# Reshaping an antibody against a tail fiber domain

The binder covers a patch where several strands of the target meet their connecting loops. The patch is mixed in character: acidic side chains at one side, a small greasy loop in the middle, and a run of serines and threonines at the other side. The target is a putative tail fiber protein, gp53-like C-terminal domain-containing, from Lachnospiraceae. The binder is an antibody Fv, a heavy and a light variable domain.

Target: MLIFVIFNYIKYKKNAELNHNLGFEYGVDDNRYYKKYNNGLLEMWGSVVIDKSSGYGTITFPMDYANKAFRVFATQCYNSSAVPVMICSAQQQSTSTCIIYGRTHDGKTPSVNTTVWWNSIGYWKV

Starting binder: VH: QVQLKQSGPGLVQPSQSLSITCTVSGFSLTQYGVHWVRQSPGKGLEWLGVIESSGETKYNTPFTSRLSINKDNSKSQVFFKMNSLQSNDTAIYYCARPFTFTRYAFAYWGQGTLVTVSA VL: DILLTQSPVILSVSPGERVSFSCRASQSVEVYLHWYQQRTNGSPRLLIKYATQSMDGIPSRFSGSGSGTDFTLSINSVESEDIADYYCQQDGNKQATFGAGTKLELK

The two are predicted to dock like this:
């Protein structure tokens, strides 16, 4: 028992020092990634499905941005020549969520449910 | 896969204390907080409090004087203790984990612990 | 304190019917409104998060709408397995508050 307590403490201490030395904390949960910088910057990324019926999908961030000043960039992750290219746009919905719209060049919704990769940047504190 | 397993049901005498252990798996207590919610015939679903990933606790106002939540990160266990139980504290008590680190959409629930406070 | 008022208390429907559950907040909770299903002897099950977002594995017949103070959960064709209690819950103020619930039953 005591040996496991000592090993767990050493592991915890080492992980905390490593994160501090890099100037950020990094993690992933449920395919949602984050880098939380000590200086207040926050980057998060993942994937979302654009529903063919509605033409949008909604990102839920693993943690909140401080305000709605964050920016989101998204691109279709599929590269089959049989699937039309889709244009993405982003709308900040809350500090916790962002809506991604997908449309083909002629303004129609995608013909199938379509995965989009997204990246975001903003601040977790100001 | 995320799971929360609670210690079994209890019969509690008036003025005694309640203790429930929530053992978690599939996530770390250093990433997510664990919340406590009870369900009673009189007041329905009622949020009791949280122990956050940092170890910071927050209790719903009516319970601040008699509720204590603690954890052991290395054992993946959260300990719920409530003192001075009365008959209206008869309820099913749940531990729950939110979907995100910062907001309270409760995506995962324990099986519940029925607590009966005898007259 | 933010009060959630659910209506009606009981919904009685036949299989295949469309049904809607109402939840009204005493002040704006923005999109921070979540819907749960609870079957007899079961734990609450998160169906819809942030007003409109279906959880993975939830049948497409369930949908959520609204923002601010007025929210709706809908089932577009009720099935017998949908018989349960339905609760809304808010966290717009970083405190969790639940509605009193709506019971869905078969005629």

Numbering runs sequentially along each chain, not by an antibody scheme. The structures are predicted, and every binding change is a computational model's judgment of them, not a measurement.

In the starting design, the heavy chain takes the acidic side and the greasy loop. Heavy Y32 hydrogen-bonds to target D29, heavy F101 sits among target D29, Y34, P62 and M63, and heavy R103 forms a salt bridge with target D64. The light chain takes the polar side: its Y32 hydrogen-bonds to target T95 and S96, while its K49, Y50 and Q53 gather around target T58, T60 and T97. Each mutant below is compared with the best design so far.

## Heavy F101M

Honestly, the heavy F101M mutant looks like an improvement in the predictions, and it becomes the best design so far. Residue 101 is in CDR-H3, over the greasy loop. Phenylalanine touches target D29, Y34, P62 and M63; methionine keeps only Y34 and M63, plus the backbone-to-backbone hydrogen bond with P62. Meanwhile heavy R97, also in CDR-H3, gains a salt bridge with target D29. A plausible reading is that this new charge pair outweighs the lost packing.

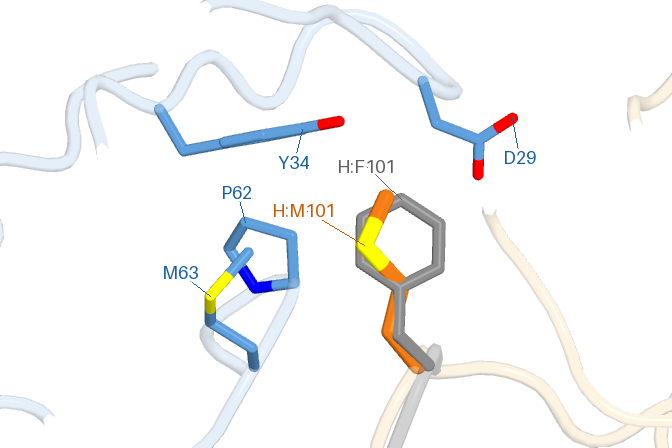
Close-up of heavy F101M near target D29, Y34, P62 and M63, with the old side chain gray, the new one orange and the target's residues blue. Throughout, dashed lines are the polar contacts of just the one model drawn; the text goes by what most predictions agree on, which may be fewer bonds.

## Heavy Y32W with light K49Y

For the mutant carrying heavy Y32W and light K49Y, the predicted affinity shows a gain, and both mutations are carried forward. In CDR-H1, tryptophan still packs against target D29 but gives up tyrosine's hydrogen bond to it. In the light-chain framework beside CDR-L2, K49 only packs on target T60, whereas Y49 packs there and hydrogen-bonds to it too.

The surroundings also shift. Heavy Q31 gains hydrogen bonds to target E25 and to the backbone of target Y26, and heavy F99 reaches target D30. In exchange, heavy R103 loses its hydrogen bond to target S96, light Y32 loses the one to T95, and light V31 leaves Q93. The new bond from Y49 probably helps, but the two mutations arrive together and their shares can't be separated.

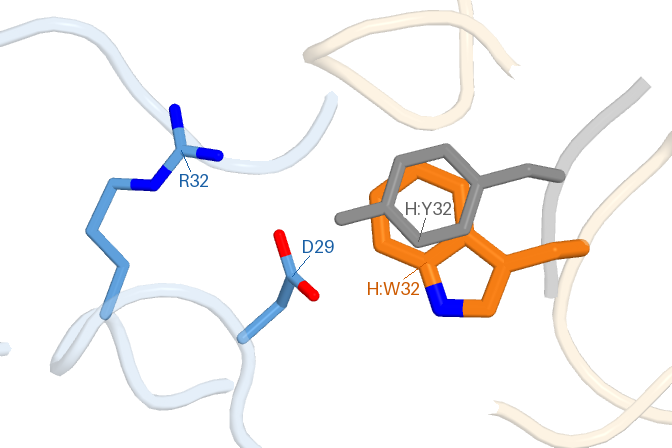
Close-up of heavy Y32W near target D29 and R32.

## Light D56L

Provided light D56L is present, the binder's hold on the target is predicted to stay about the same, so the mutation is not carried forward. D56, in CDR-L2, places a negative charge near the negative charge of target D30. Leucine removes that clash of like charges but finds no lasting contact of its own, and heavy Q31 loses its hydrogen bond to target E25. Relieving the repulsion may simply be worth little here.

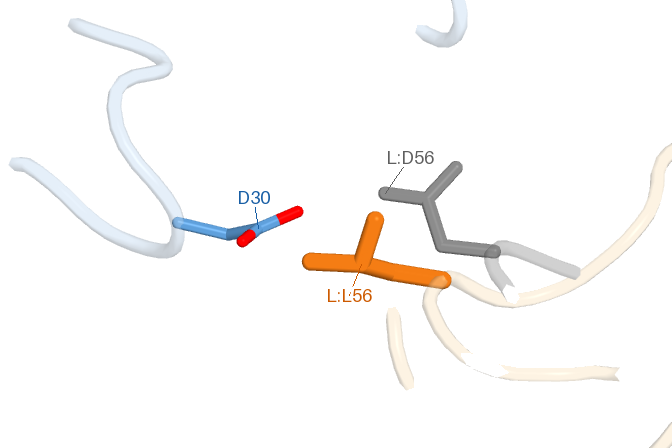
Close-up of light D56L near target D30.

## Heavy W32R with light Q95P

The pair heavy W32R and light Q95P appears detrimental to predicted binding, and the best design so far stands. Heavy R32 does form a salt bridge with target D29, where W32 only packs. Yet heavy Q31 loses its hydrogen bonds to target E25 and the Y26 backbone, and heavy F99 moves off D30. Heavy M101 picks up P62 in partial return. Light residue 95, in CDR-L3, has no stable target contact before or after.

One possibility is that the new charge pair doesn't repay the contacts lost around it, though a contribution from the proline can't be excluded.

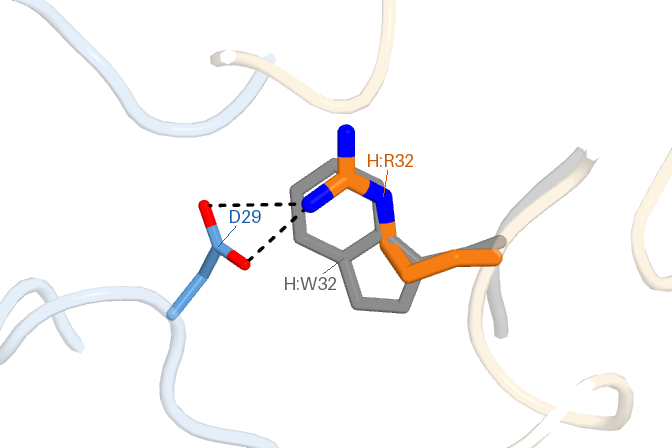
Close-up of heavy W32R near target D29.

## Heavy T102D with light Y32L

Under heavy T102D and light Y32L, binding to the target is predicted to be much worse, and neither mutation is kept. Heavy T102, in CDR-H3, packs on target M63 and D64 and hydrogen-bonds to both the side chain and the backbone of D64. Light Y32, in CDR-L1, packs on target S96 and hydrogen-bonds to it.

The mutant's modelled complex is too uncertain to show what replaces these contacts. Aspartate would bring a negative charge towards target D64, which likely hurts, but leucine also lacks tyrosine's hydroxyl, so the blame can't be assigned.

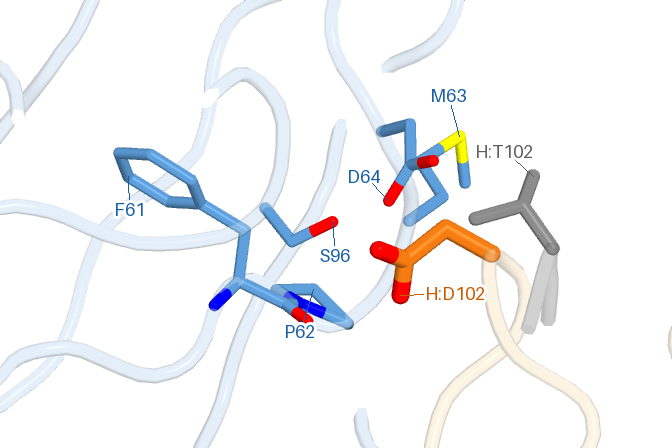
Close-up of heavy T102D, laid onto the earlier design's pose, near target F61, P62, M63, D64 and S96.

## Heavy T30S and R97Y with light Y32F

With heavy T30S, heavy R97Y and light Y32F introduced, the predicted affinity of the binder for the target falls sharply, and the design is set aside. Heavy T30, in CDR-H1, makes no lasting contact to begin with. Heavy R97 holds the salt bridge with target D29, and light Y32 holds its place on S96.

Again the model gives no reliable new arrangement. Tyrosine cannot replace arginine's positive charge, and phenylalanine cannot replace tyrosine's hydrogen bond; either loss could matter, and this mutant doesn't tell them apart.

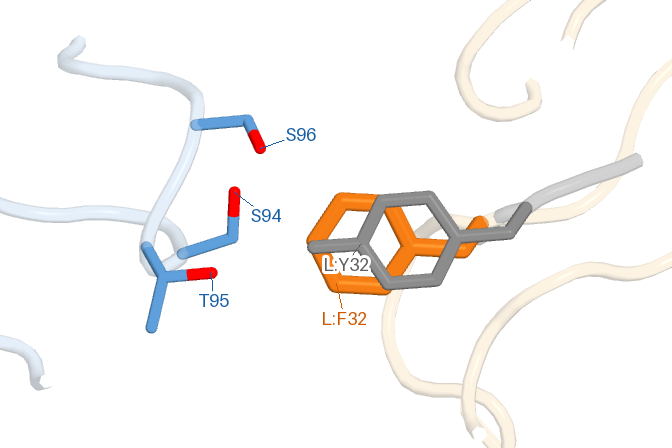
Close-up of light Y32F near target S94, T95 and S96.

## Heavy T100R with light Y49N and Y50R

Honestly, the mutant with heavy T100R, light Y49N and light Y50R looks like a large step backward in the predictions, and nothing from it is carried forward. Heavy T100, in CDR-H3, packs on target P62. Light Y49 packs on and hydrogen-bonds to target T60, and its neighbour Y50, in CDR-L2, lies on S96 and T97.

The replacement contacts can't be read with confidence. The mutant swaps two aromatic side chains for polar or charged ones and adds two positive charges, a likely poor match for contacts that rest largely on packing. Which change costs most is unknown.

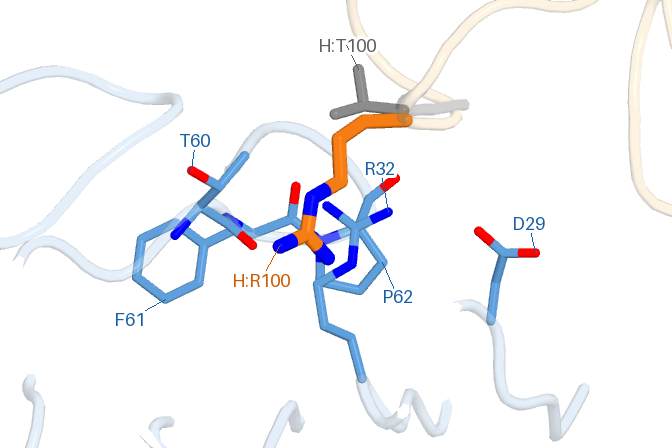
Close-up of heavy T100R, laid onto the earlier design's pose, near target D29, R32, T60, F61 and P62.

## Heavy F99W and R103S with light Y32L

For heavy F99W, heavy R103S and light Y32L together, the predicted affinity shows a heavy loss, and the best design so far is unchanged. Heavy F99, in CDR-H3, packs on target D30, R32 and T60, while its backbone hydrogen-bonds to R32. Heavy R103 pairs its charge with target D64, and light Y32 sits on S96.

The new interface is not predicted clearly enough to interpret. Serine is uncharged and so cannot keep the salt bridge with D64, a probable cost, but the other two mutations may contribute as much.

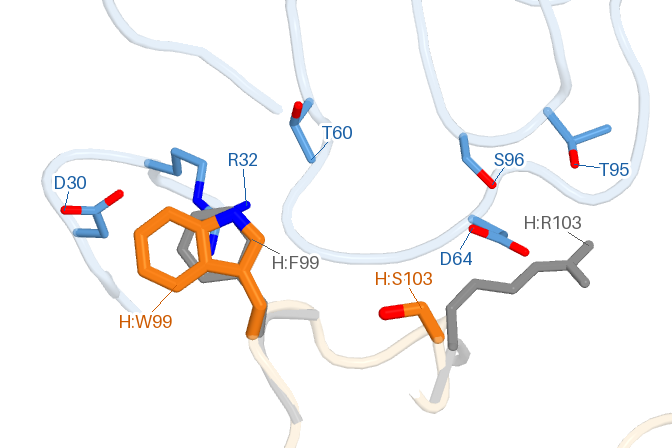
Close-up of heavy F99W and R103S, laid onto the earlier design's pose, near target D30, R32, T60, D64, T95 and S96.

## Heavy Q31K and M101F with light A51T

Provided heavy Q31K, heavy M101F and light A51T are present, the binder's hold on the target is predicted to loosen, so none is adopted. Heavy Q31 hydrogen-bonds to target E25, Y34 and the Y26 backbone; K31 makes only slight contact with Y26 and Y34. F101 recovers packing on D29 and P62, but the salt bridge between heavy R97 and target D29 disappears, as does heavy F99's contact with D30.

Light residue 51, in CDR-L2, has no lasting contact either way. Light V31 regains Q93, and light Y32 gains hydrogen bonds to S94 and T95. The lost R97 salt bridge is a reasonable suspect, since it appeared when F101 first became methionine, but three mutations are in play.

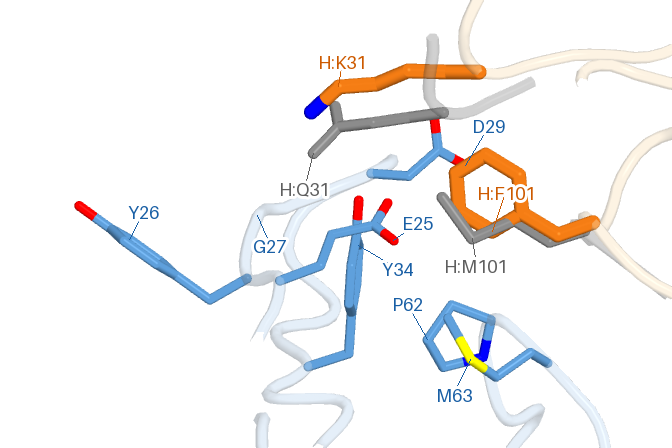
Close-up of heavy M101F and Q31K near target E25, Y26, G27, D29, Y34, P62 and M63.

## Heavy Q31I

On its own, heavy Q31I appears detrimental to predicted binding, and Q31 stays. The isoleucine lightly touches target Y34, and all of glutamine's hydrogen bonds, to E25, Y34 and the Y26 backbone, are gone. Light Y50 gains packing on target T60. In this background, a nonpolar side chain probably can't repay the lost polar contacts.

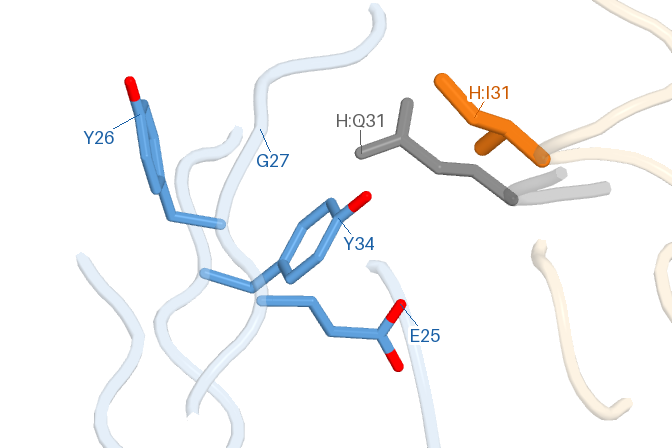
Close-up of heavy Q31I near target E25, Y26, G27 and Y34.

## Light Y32K

Under light Y32K, binding to the target is predicted to be much worse, and the mutation is dropped. As a single change, it isolates this position. Tyrosine's packing and hydrogen bond at target S96 give way to a faint touch on T95 and S96.

Heavy Q31 loses E25, heavy F99 loses D30, and light Y49 loses its hydrogen bond to T60, while light Y50 and Q53 gain contacts with T60. Lysine has no aromatic ring to lay against this small polar site, which may be why it fares so poorly.

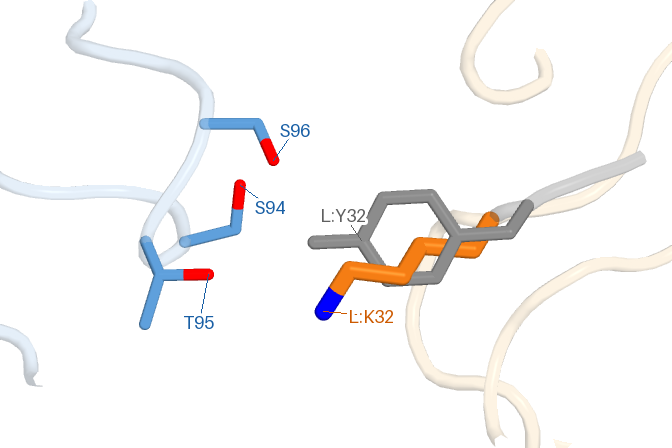
Close-up of light Y32K near target S94, T95 and S96.

## Heavy Q31I and F99Y with light V31I

With heavy Q31I, heavy F99Y and light V31I introduced, the predicted affinity of the binder for the target rises, and all three are carried forward. Heavy Y99 keeps everything F99 had, including the backbone hydrogen bond to target R32, and adds a hydrogen bond to D30. Heavy I31 now packs on target E25 in place of glutamine's hydrogen bonds. Light I31, in CDR-L1, grazes S94 and T97, where valine has no stable contact.

The hydroxyl that tyrosine adds is the likeliest source of the gain, particularly as Q31I alone is predicted to weaken binding. Still, neither F99Y nor V31I is tested alone.

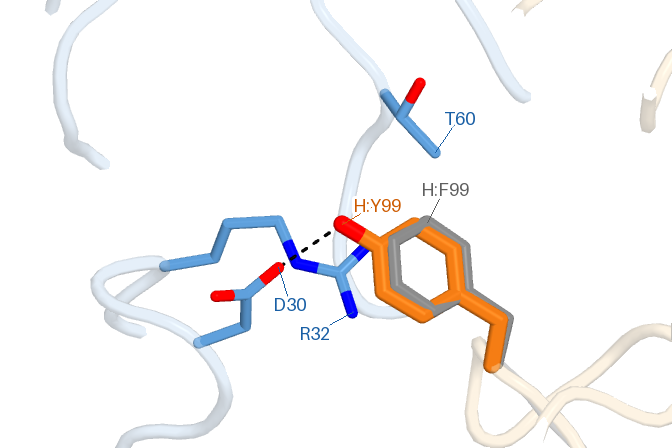
Close-up of heavy F99Y near target D30, R32 and T60.

## Light D56K

Honestly, the light D56K mutant looks like a wash in the predictions, so D56 remains. The contacts alone suggest more: lysine replaces a like-charge neighbour with packing on target D30 and a salt bridge to it. Perhaps a charge pair at this spot adds little overall; the contacts don't show why.

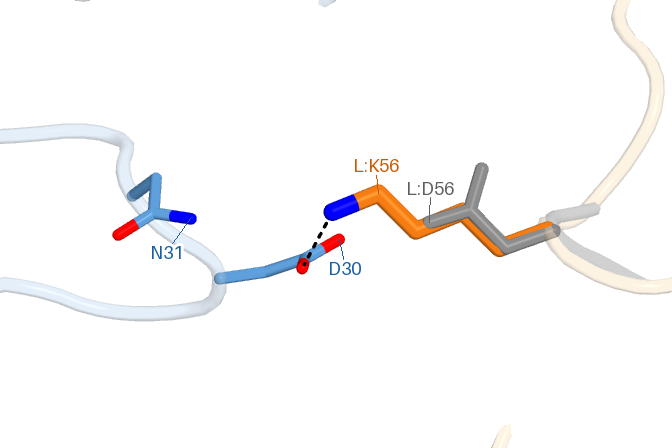
Close-up of light D56K near target D30 and N31.

## Heavy E52L with light N93D

For heavy E52L and light N93D together, the predicted affinity shows a large loss, and both are rejected. Neither heavy residue 52, in CDR-H2, nor light residue 93, in CDR-L3, has a lasting target contact before or after. The damage shows up elsewhere: heavy T102 leaves target M63, and light Y32 loses both its packing and its hydrogen bond at S96. The contacts don't explain how the mutations cause this, or which one does.

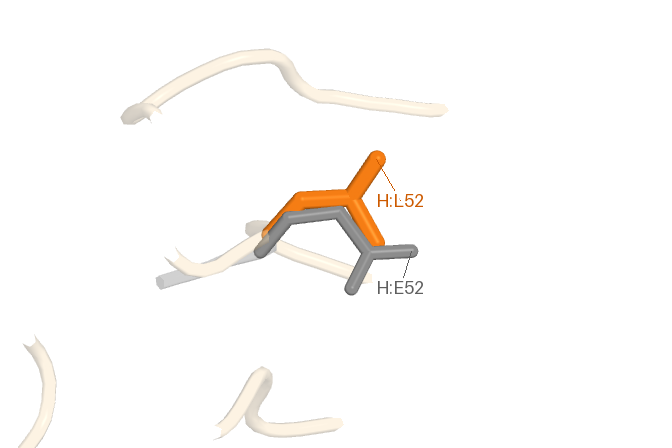
Close-up of heavy E52L, with no target residue close enough to be drawn.

## Light Y32G with Y50W

Provided light Y32G and Y50W are present, the binder's hold on the target is predicted to loosen greatly, and the best design so far is kept. Y32 packs on and hydrogen-bonds to target S96, and Y50 packs on T60, S96 and T97. The mutant's own contacts are not predicted reliably. Glycine has no side chain to fill tyrosine's place, a likely cost, though the larger tryptophan may add to it.

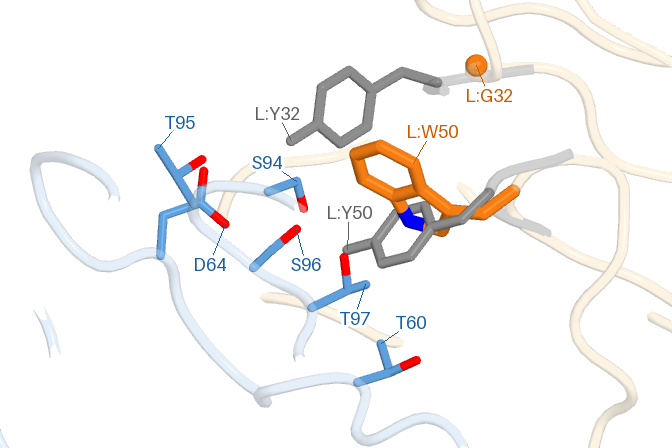
Close-up of light Y50W and Y32G near target T60, D64, S94, T95, S96 and T97.

## The overall best design

The best design overall is the mutant that brought in heavy Q31I, heavy F99Y and light V31I, on top of heavy F101M, heavy Y32W and light K49Y. It is predicted to bind far better than the starting design.

Final binder: VH: QVQLKQSGPGLVQPSQSLSITCTVSGFSLTIWGVHWVRQSPGKGLEWLGVIESSGETKYNTPFTSRLSINKDNSKSQVFFKMNSLQSNDTAIYYCARPYTMTRYAFAYWGQGTLVTVSA VL: DILLTQSPVILSVSPGERVSFSCRASQSVEIYLHWYQQRTNGSPRLLIYYATQSMDGIPSRFSGSGSGTDFTLSINSVESEDIADYYCQQDGNKQATFGAGTKLELK

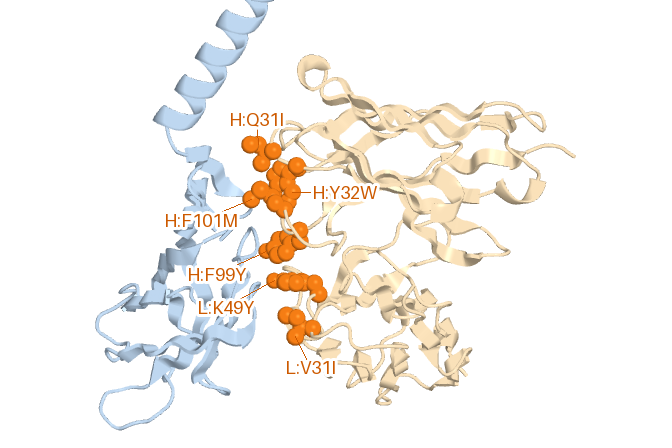
The whole final complex, with the target pale blue, the binder pale orange and the side chains that differ from the start shown as orange spheres.

## What this target wants from a binder

On the polar side, the predictions favor a tyrosine at light 32, set against target S96. Lysine alone is predicted to cost a great deal there, and leucine, phenylalanine and glycine all appear in much weaker mutants, though always with other changes. Tyrosines at light 49 and 50 suit the nearby threonines, with the caution that their replacements were only tried in combination.

On the acidic side, the predictions favor positive charge where it pairs without disturbing its neighbours: heavy R97 with target D29, and heavy R103 with D64. Charge alone is no guarantee, since an arginine at heavy 32 comes with a predicted loss and a lysine at light 56 brings no gain. At heavy 99, an aromatic residue with a hydroxyl looks best, reaching target D30 while packing on R32 and T60.

Over the greasy loop, methionine at heavy 101 is favored over phenylalanine, and a small polar threonine at heavy 102 suits target D64. An added negative charge there is best avoided, although that evidence is shared with a second mutation. Heavy 31 depends on context: isoleucine is predicted to hurt alone, yet it belongs to the best design. Finally, positions without target contacts are not automatically free to change, as heavy E52L with light N93D suggests.